Shaping a minibinder against allantoinase

A phenylalanine on a helix, within reach of several binder side chains at once, is the landmark of this site. The target is allantoinase from Acidobacteriota, possibly a single domain of it, and the binder is a 94-residue minibinder. All structures and outcomes here are computed, not measured.

Target sequence: MARYTLVYGVRLIPEGTLRRVDDATLHLADGSTAGLTLHTFDGTIPQLRRSLDRSLDAFFDLLPGADRDDVETFGE

Starting binder: SKYPLRSIPPGEILVLWMYLYEEDSDEPIPIGPIFFADDGRPVEAPPPISDNYTQIALYIDDDDNLIAILEDKDGNEITVPFEELLRIILEARQ

In silico complex, binder last:
């Protein structure tokens, strides 16, 4: 099966604070910038879908109100 | 335990930025940026992805699947899973 590379970044910002996005850089209303941390995955399309799903799940698990048990146990 | 992707905090937007590269190519195929409001809907129109489809939106459905909405040349909207979106983009750029 053909192989590809997926590069992605994800971030939350308050509504109304974004002026523009320029090459993975967020330009904010107060004149500051914020970067997107980029993740890179290689694989077939099914492998990339699973890698993206896992990465997005990890991102959302860190948000306020997320239901997390002891996934932060040392030694894992 | 599975975290629901549609749990974006109220008053926030999600910024998603994506590229796809074919093997042995240095020409990126952009898929983003895409913006989601707190209900999972796009905040603004995403960029065009191919000659056959001029617009995409990405949604997180009720089963926490990442799905895409595309507009064809006739203005018809189609809904596809993310995996199919990638296949469509790659076929269109052949």
């Amino acid at each position: 099966m053909a192989r590809y590379t997926l590069v992605y970044g994800v971030r939350l910002i308050p509504e109304g604070t974004l002026r523009r996005v320029d090459d993975a850089t967020l330009h904010l209303a107060d004149g500051s910038t914020a970067g997107l941390t980029l993740h890179t995955f290689d694989g077939t399309i099914p492998q990339l879908r699973r890698s993206l799903d896992r990465s997005l799940d990890a991102f959302f698990d860190l948000l306020p109100g997320a239901d997390r048990d002891d996934v932060e146990t040392f030694g894992e | 335990s599975k975290y629901p992707l549609r749990s974006i905090p109220p008053g926030e937007i999600l910024v998603l930025w994506m590229y796809l590269y074919e093997e042995d190519s240095d020409e990126p195929i952009p898929i983003g940026p895409i913006f989601f409001a707190d209900d999972g809907r796009p905040v603004e129109a995403p960029p065009p992805i191919s000659d056959n489809y001029t617009q995409i939106a990405l949604y997180i459905d009720d089963d926490d699947n990442l799905i895409a909405i595309l507009e064809d040349k006739d203005g018809n909207e189609i809904t596809v899973p993310f995996e199919e979106l990638l296949r469509i983009i790659l076929e269109a750029r052949q």

That landmark is target Phe60. The binder's first strand pairs with the target backbone from Thr5 to Ile13, and its helix meets target Ile45, Arg49 and Leu52. Each step makes two substitutions in the template, meaning the best design so far, and is compared with it.

Step 1 puts isoleucine in place of Leu5, which touches target Phe60, and valine in place of Met18, which rests on target Leu6 and Tyr8. The predicted verdict is detrimental. Ile5 has no steady contact and Val18 only grazes the target strand, so lost packing at either position may be responsible.

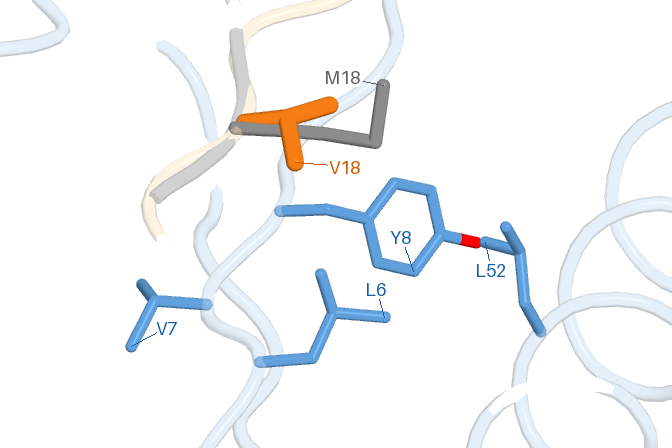
Valine (orange) in place of binder Met18 (gray), with target Leu6, Val7, Tyr8 and Leu52 (blue). Each close-up shows one of several predicted models, with close polar atoms joined by dashes; the text goes by what most predictions agree on, which may be fewer bonds.

Step 2 puts arginine in place of Lys2, which has no steady contact, and phenylalanine in place of Leu20, which touches target Tyr4 and Leu6. The variant is modelled as a compromised binder. Arg2 stays free, while Phe20 keeps both partners and adds target Leu48. The contacts do not explain the loss.

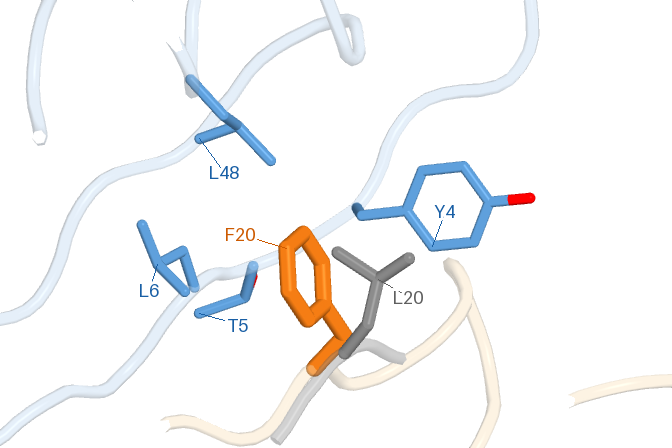
Phenylalanine in place of binder Leu20, with target Tyr4, Leu6 and Leu48.

Step 3 puts lysine in place of Glu23, backbone-bonded to target Arg3, and glutamate in place of Leu90, which lies against target Tyr4. Affinity is expected to decrease. Both keep their partners, and Glu90 adds a hydrogen bond to Tyr4. Placing lysine beside arginine, or partly burying a carboxylate, may cost more than that bond returns.

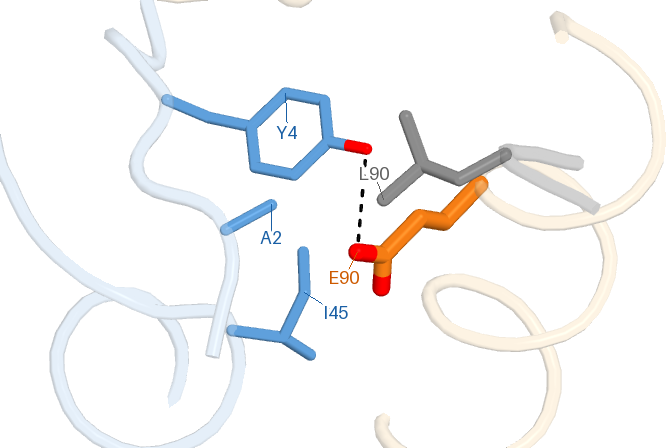
Glutamate in place of binder Leu90, with target Ala2, Tyr4 and Ile45.

Step 4 puts asparagine in place of Trp17, which covers target Val21, Ala24 and Leu36, and phenylalanine in place of Ile60, which has no lasting contact. The computed verdict is beneficial, and this variant becomes the template. Asn17 keeps the backbone bond to target Gly9 and adds a hydrogen bond to the backbone of target Asp23. The new phenylalanine reaches target Leu56 and Phe60. The polar bond, the added hydrophobic burial, or both could account for the gain.

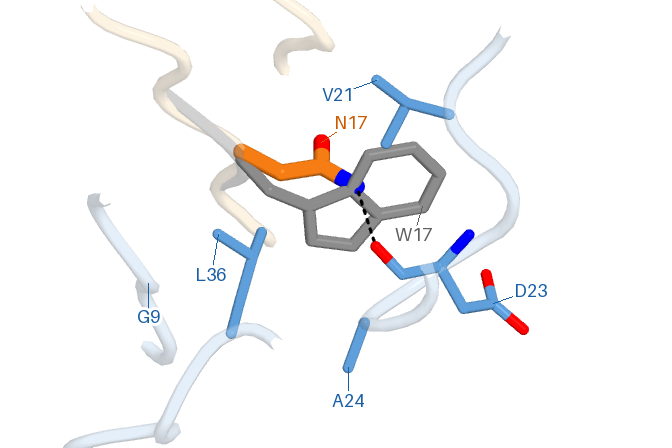
Asparagine in place of binder Trp17, with target Gly9, Val21, Asp23, Ala24 and Leu36.

Step 5 puts lysine in place of Ser7, which brushes target Phe60 and Leu63, and isoleucine in place of Pro47, which has no steady partner. The variant is predicted to be an improved binder and becomes the template. Lys7 only skims target Phe60, and Ile47 stays off the interface. Binder Arg87 now meets target Ile45, but no direct cause is evident.

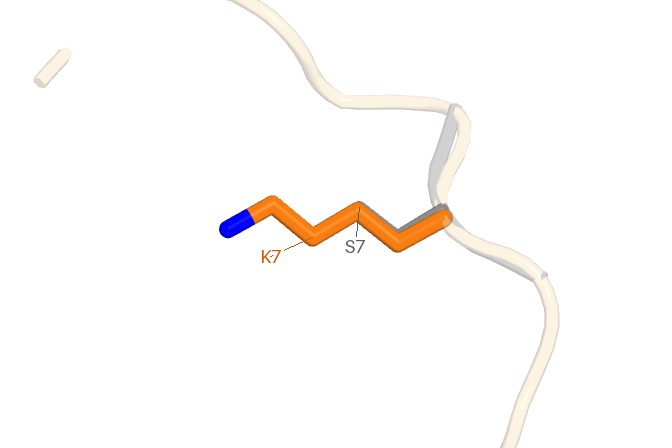
Lysine in place of binder Ser7, with no target residue close enough to draw.

Step 6 puts tyrosine in place of binder Ile13, which touches target Ile13, Glu15 and Leu18, and tryptophan in place of Glu23, beside target Arg3. Affinity is expected to fall sharply. Tyr13 gains a hydrogen bond to Glu15 but loses both hydrophobic contacts, and Trp23 hardly reaches Arg3. The new bond probably cannot repay the lost packing.

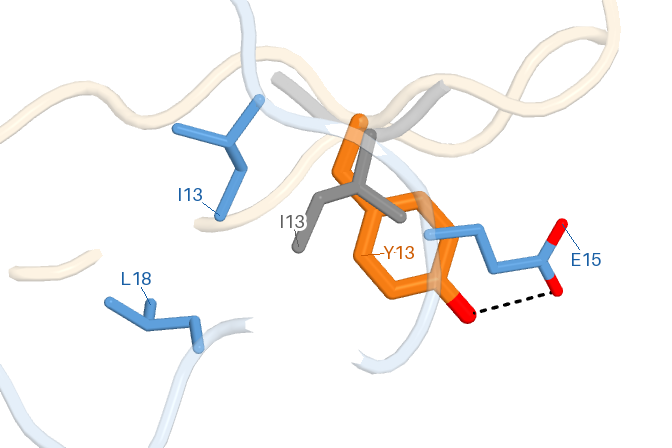
Tyrosine in place of binder Ile13, with target Ile13, Glu15 and Leu18.

Step 7 puts lysine in place of Gly11, backbone-bonded to target Glu15, and isoleucine in place of Val15, which touches target Ile13 and Leu26. The predicted verdict is strongly detrimental. Backbone bonds survive, but Ile15 loses Leu26. The loop may need glycine's conformational freedom, or isoleucine may fit poorly.

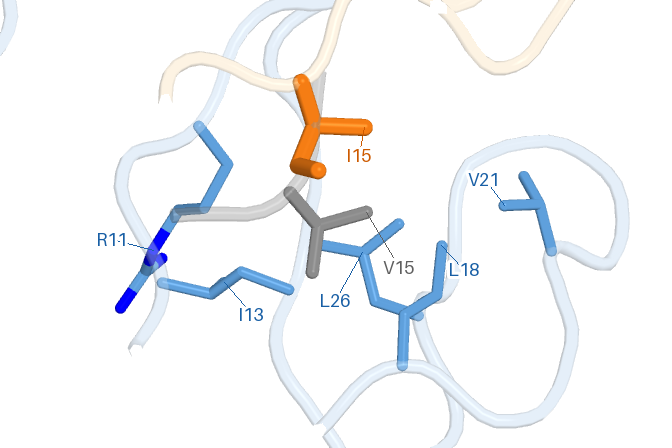
Isoleucine in place of binder Val15, with target Arg11, Ile13 and Leu26.

Step 8 puts asparagine in place of Glu12, which lies against target Leu12 and Ile13, and methionine in place of Ile67, which lacks a steady contact. The variant is modelled as an improved binder and becomes the template. Neither position changes partners, though binder Pro9 gains target Leu63. Removing a negative charge near target Glu15 might help, but the contacts leave the cause open.

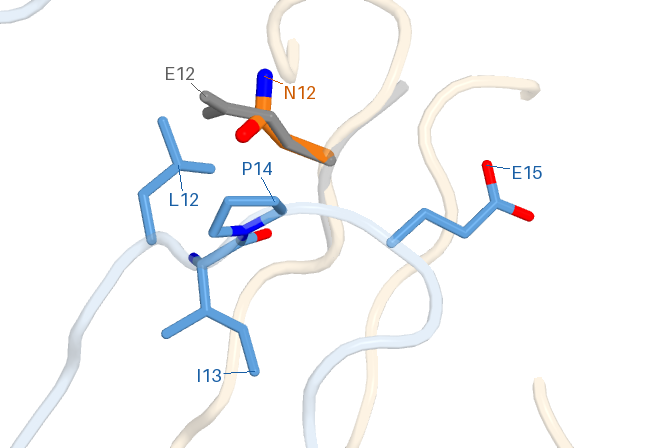
Asparagine in place of binder Glu12, with target Leu12, Ile13, Pro14 and Glu15.

Step 9 puts asparagine in place of Tyr19, hydrogen-bonded to target Asp23, and aspartate in place of Glu83, which touches target Ile45, Pro46 and Arg49. Affinity is expected to drop. Asn19 loses Asp23, while Asp83 forms a salt bridge with Arg49 but gives up its other partners. Both side chains may simply be too short.

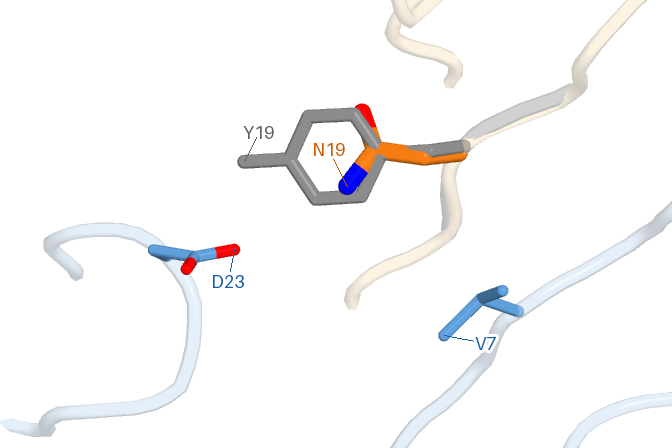
Asparagine in place of binder Tyr19, with target Val7 and Asp23.

Step 10 puts tyrosine in place of Leu20, now only grazing target Tyr4, Thr5, Leu6 and Leu48, and glutamate in place of Asn65, which has no steady partner. The computed verdict is strongly detrimental. Tyr20 settles against target Tyr4 and Leu6, and Glu65 against target Pro46. However, the binder shifts, and its Arg6 loses the salt bridge and hydrogen bond it makes to target Asp53 in the template. The added bulk may displace the binder.

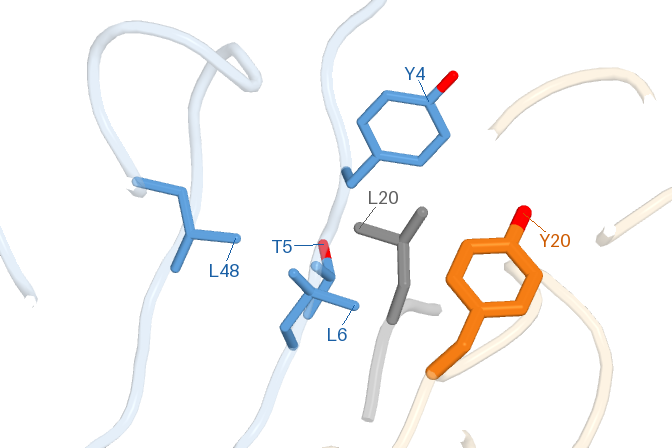
Tyrosine in place of binder Leu20, with target Tyr4, Leu6 and Leu48.

Step 11 puts lysine in place of Gly11, the backbone partner of target Glu15, and proline in place of Leu14, nestled among target Val10, Leu12, Phe59 and Phe60. The variant is predicted to be a severely compromised binder. Lys11 keeps the bond, but Pro14 loses Val10 and Phe59, and binder Arg6 again releases target Asp53. Proline suits strands poorly, although losing glycine may also matter.

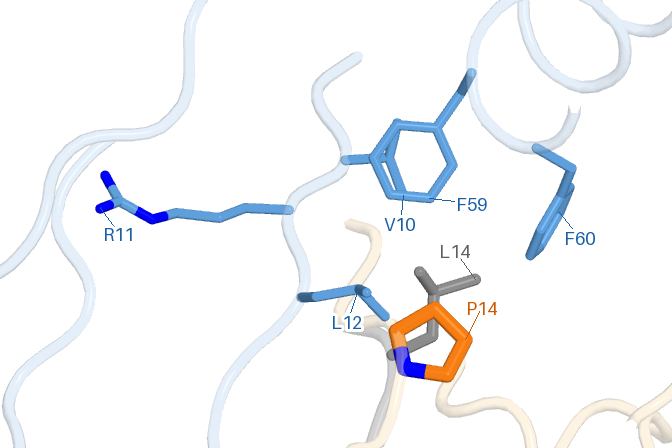
Proline in place of binder Leu14, with target Val10, Leu12, Phe59 and Phe60.

Step 12 puts tyrosine in place of Lys2, now touching target Phe74, and valine in place of Met18, on target Leu6 and Tyr8. Affinity is expected to decrease. Tyr2 loses Phe74, while Val18 retains both partners. As in step 1, valine may fill the space less well than methionine, but neither step isolates it.

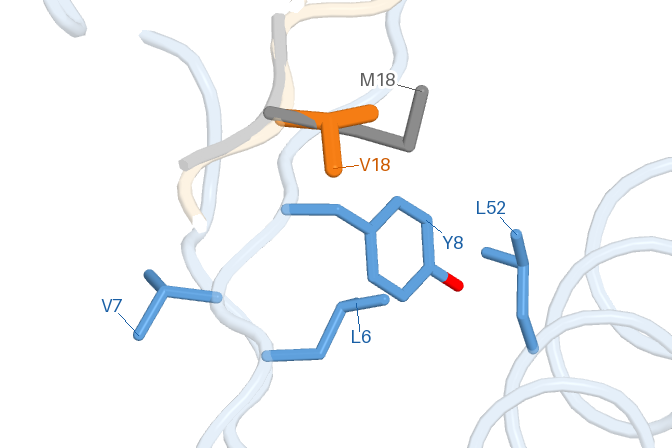
Valine in place of binder Met18, with target Leu6, Val7, Tyr8 and Leu52.

Step 13 puts aspartate in place of Tyr21, which lies across target Thr5 and Val7, and phenylalanine in place of Leu66, which brushes target Leu52. The predicted verdict is strongly detrimental. Asp21 loses Val7, Phe66 reaches target Ile45 and Leu48, and the binder moves, parting its Arg6 from target Asp53. Lost aromatic cover and new crowding are both plausible causes.

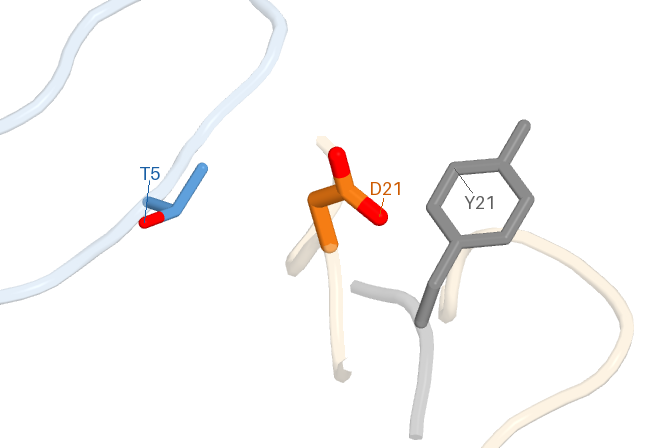
Aspartate in place of binder Tyr21, with target Thr5 and the old binder laid onto the new pose.

Step 14 puts tryptophan in place of Asn17, bonded to target Gly9 and Asp23, and isoleucine in place of binder Phe60, which touches target Leu56 and Phe60. This reversal of step 4 is modelled as a severely compromised binder. Trp17 regains its packing but lacks the Asp23 bond, Ile60 has no steady contact, and binder Arg6 loses target Asp53. The pair appears important, though their shares remain unknown.

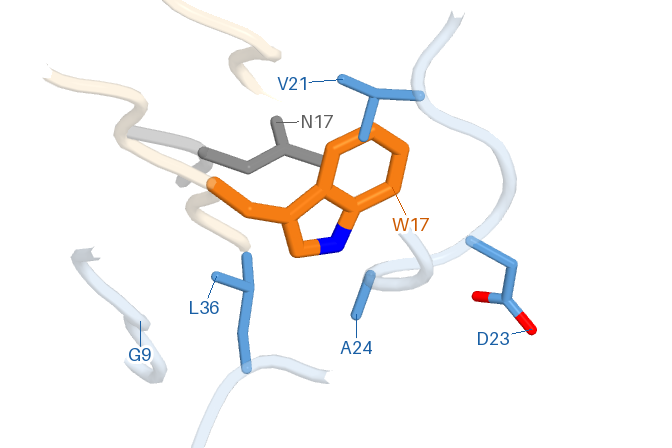
Tryptophan in place of binder Asn17, with target Val21, Asp23, Ala24 and Leu36.

Step 15 puts isoleucine in place of Lys2, on target Phe74, and histidine in place of Pro33, on target Val21. Affinity is expected to decline. Neither new residue holds a contact, which suggests that at least one of these loop contacts contributes.

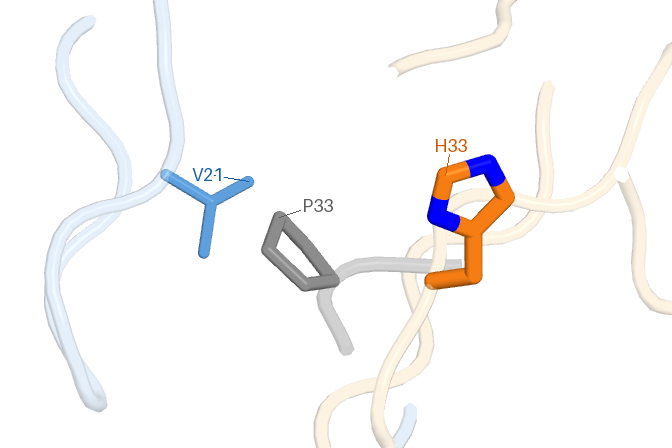
Histidine in place of binder Pro33, with target Val21.

Step 16 puts tyrosine in place of Gly11, bonded to target Glu15, and threonine in place of Val15, which pairs with target Arg11 and touches target Ile13. The computed verdict is strongly detrimental. The binder cannot be placed reliably, so its new contacts are unknown. A strained loop or a hydroxyl in hydrophobic surroundings could be responsible.

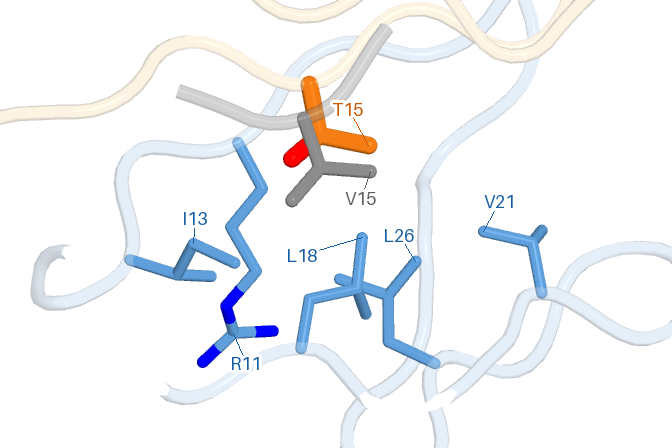
Threonine in place of binder Val15, with target Arg11, Ile13 and Leu26.

Step 17 puts glutamate in place of Asn12, against target Leu12 and Ile13, and tryptophan in place of Asn17, bonded to target Gly9 and Asp23. The variant is predicted to be a severely compromised binder. Glu12 makes only glancing contact, and Trp17 again trades the Asp23 bond for packing. Binder Phe60 is present this time, which strengthens the case for Asn17, although the restored charge may share the blame.

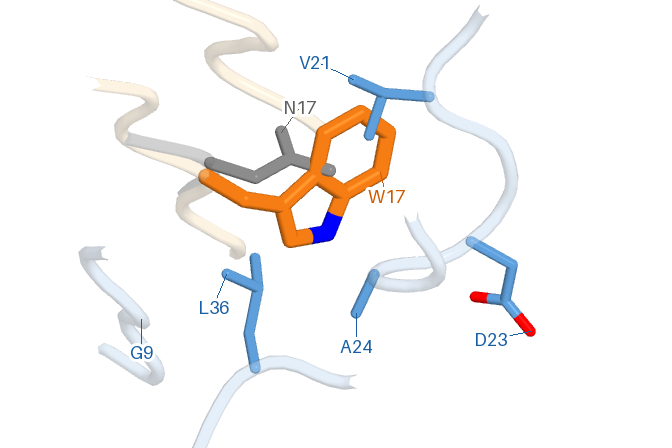
Tryptophan in place of binder Asn17, with target Gly9, Val21, Asp23, Ala24 and Leu36.

The best design overall is the template from step 8, predicted to bind far better than the start. It carries Lys7, Asn12, Asn17, Ile47, Phe60 and Met67.

Final binder: SKYPLRKIPPGNILVLNMYLYEEDSDEPIPIGPIFFADDGRPVEAPIPISDNYTQIALYFDDDDNLMAILEDKDGNEITVPFEELLRIILEARQ

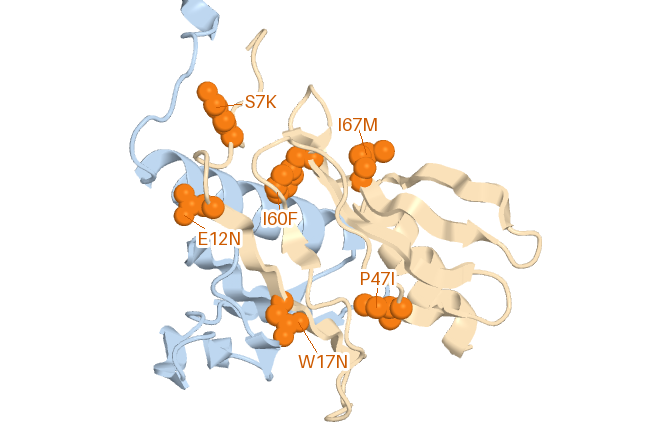
The final complex, with the target pale blue, the binder pale orange and side chains that differ from the start as orange spheres.

The predictions favor a binder whose residues 11 to 21 pair with the target backbone and carry closely fitted side chains. That means glycine at 11, aliphatic Ile13, Leu14 and Val15, a long Met18 over target Leu6 and Tyr8, and tyrosines at 19 and 21 reaching target Asp23 and Val7, respectively. They also favor asparagine at 12 and 17, the latter bonding to the backbone of target Asp23. Around this strand, they favor an aromatic residue at binder position 60 against target Leu56 and Phe60, binder Arg6 bridging target Asp53 and Asp57, and a helix whose Glu83 spans target Ile45 and Arg49.

They disfavor proline in the pairing strand, aromatic rings at binder positions 13, 17 and 20, replacing Gly11 or Val15, and shorter side chains at 18, 19, 21 and 83. Because substitutions come in pairs, each single-position preference remains an inference. Across the steps, a new contact seldom improves predicted binding when it shifts the binder from its established position.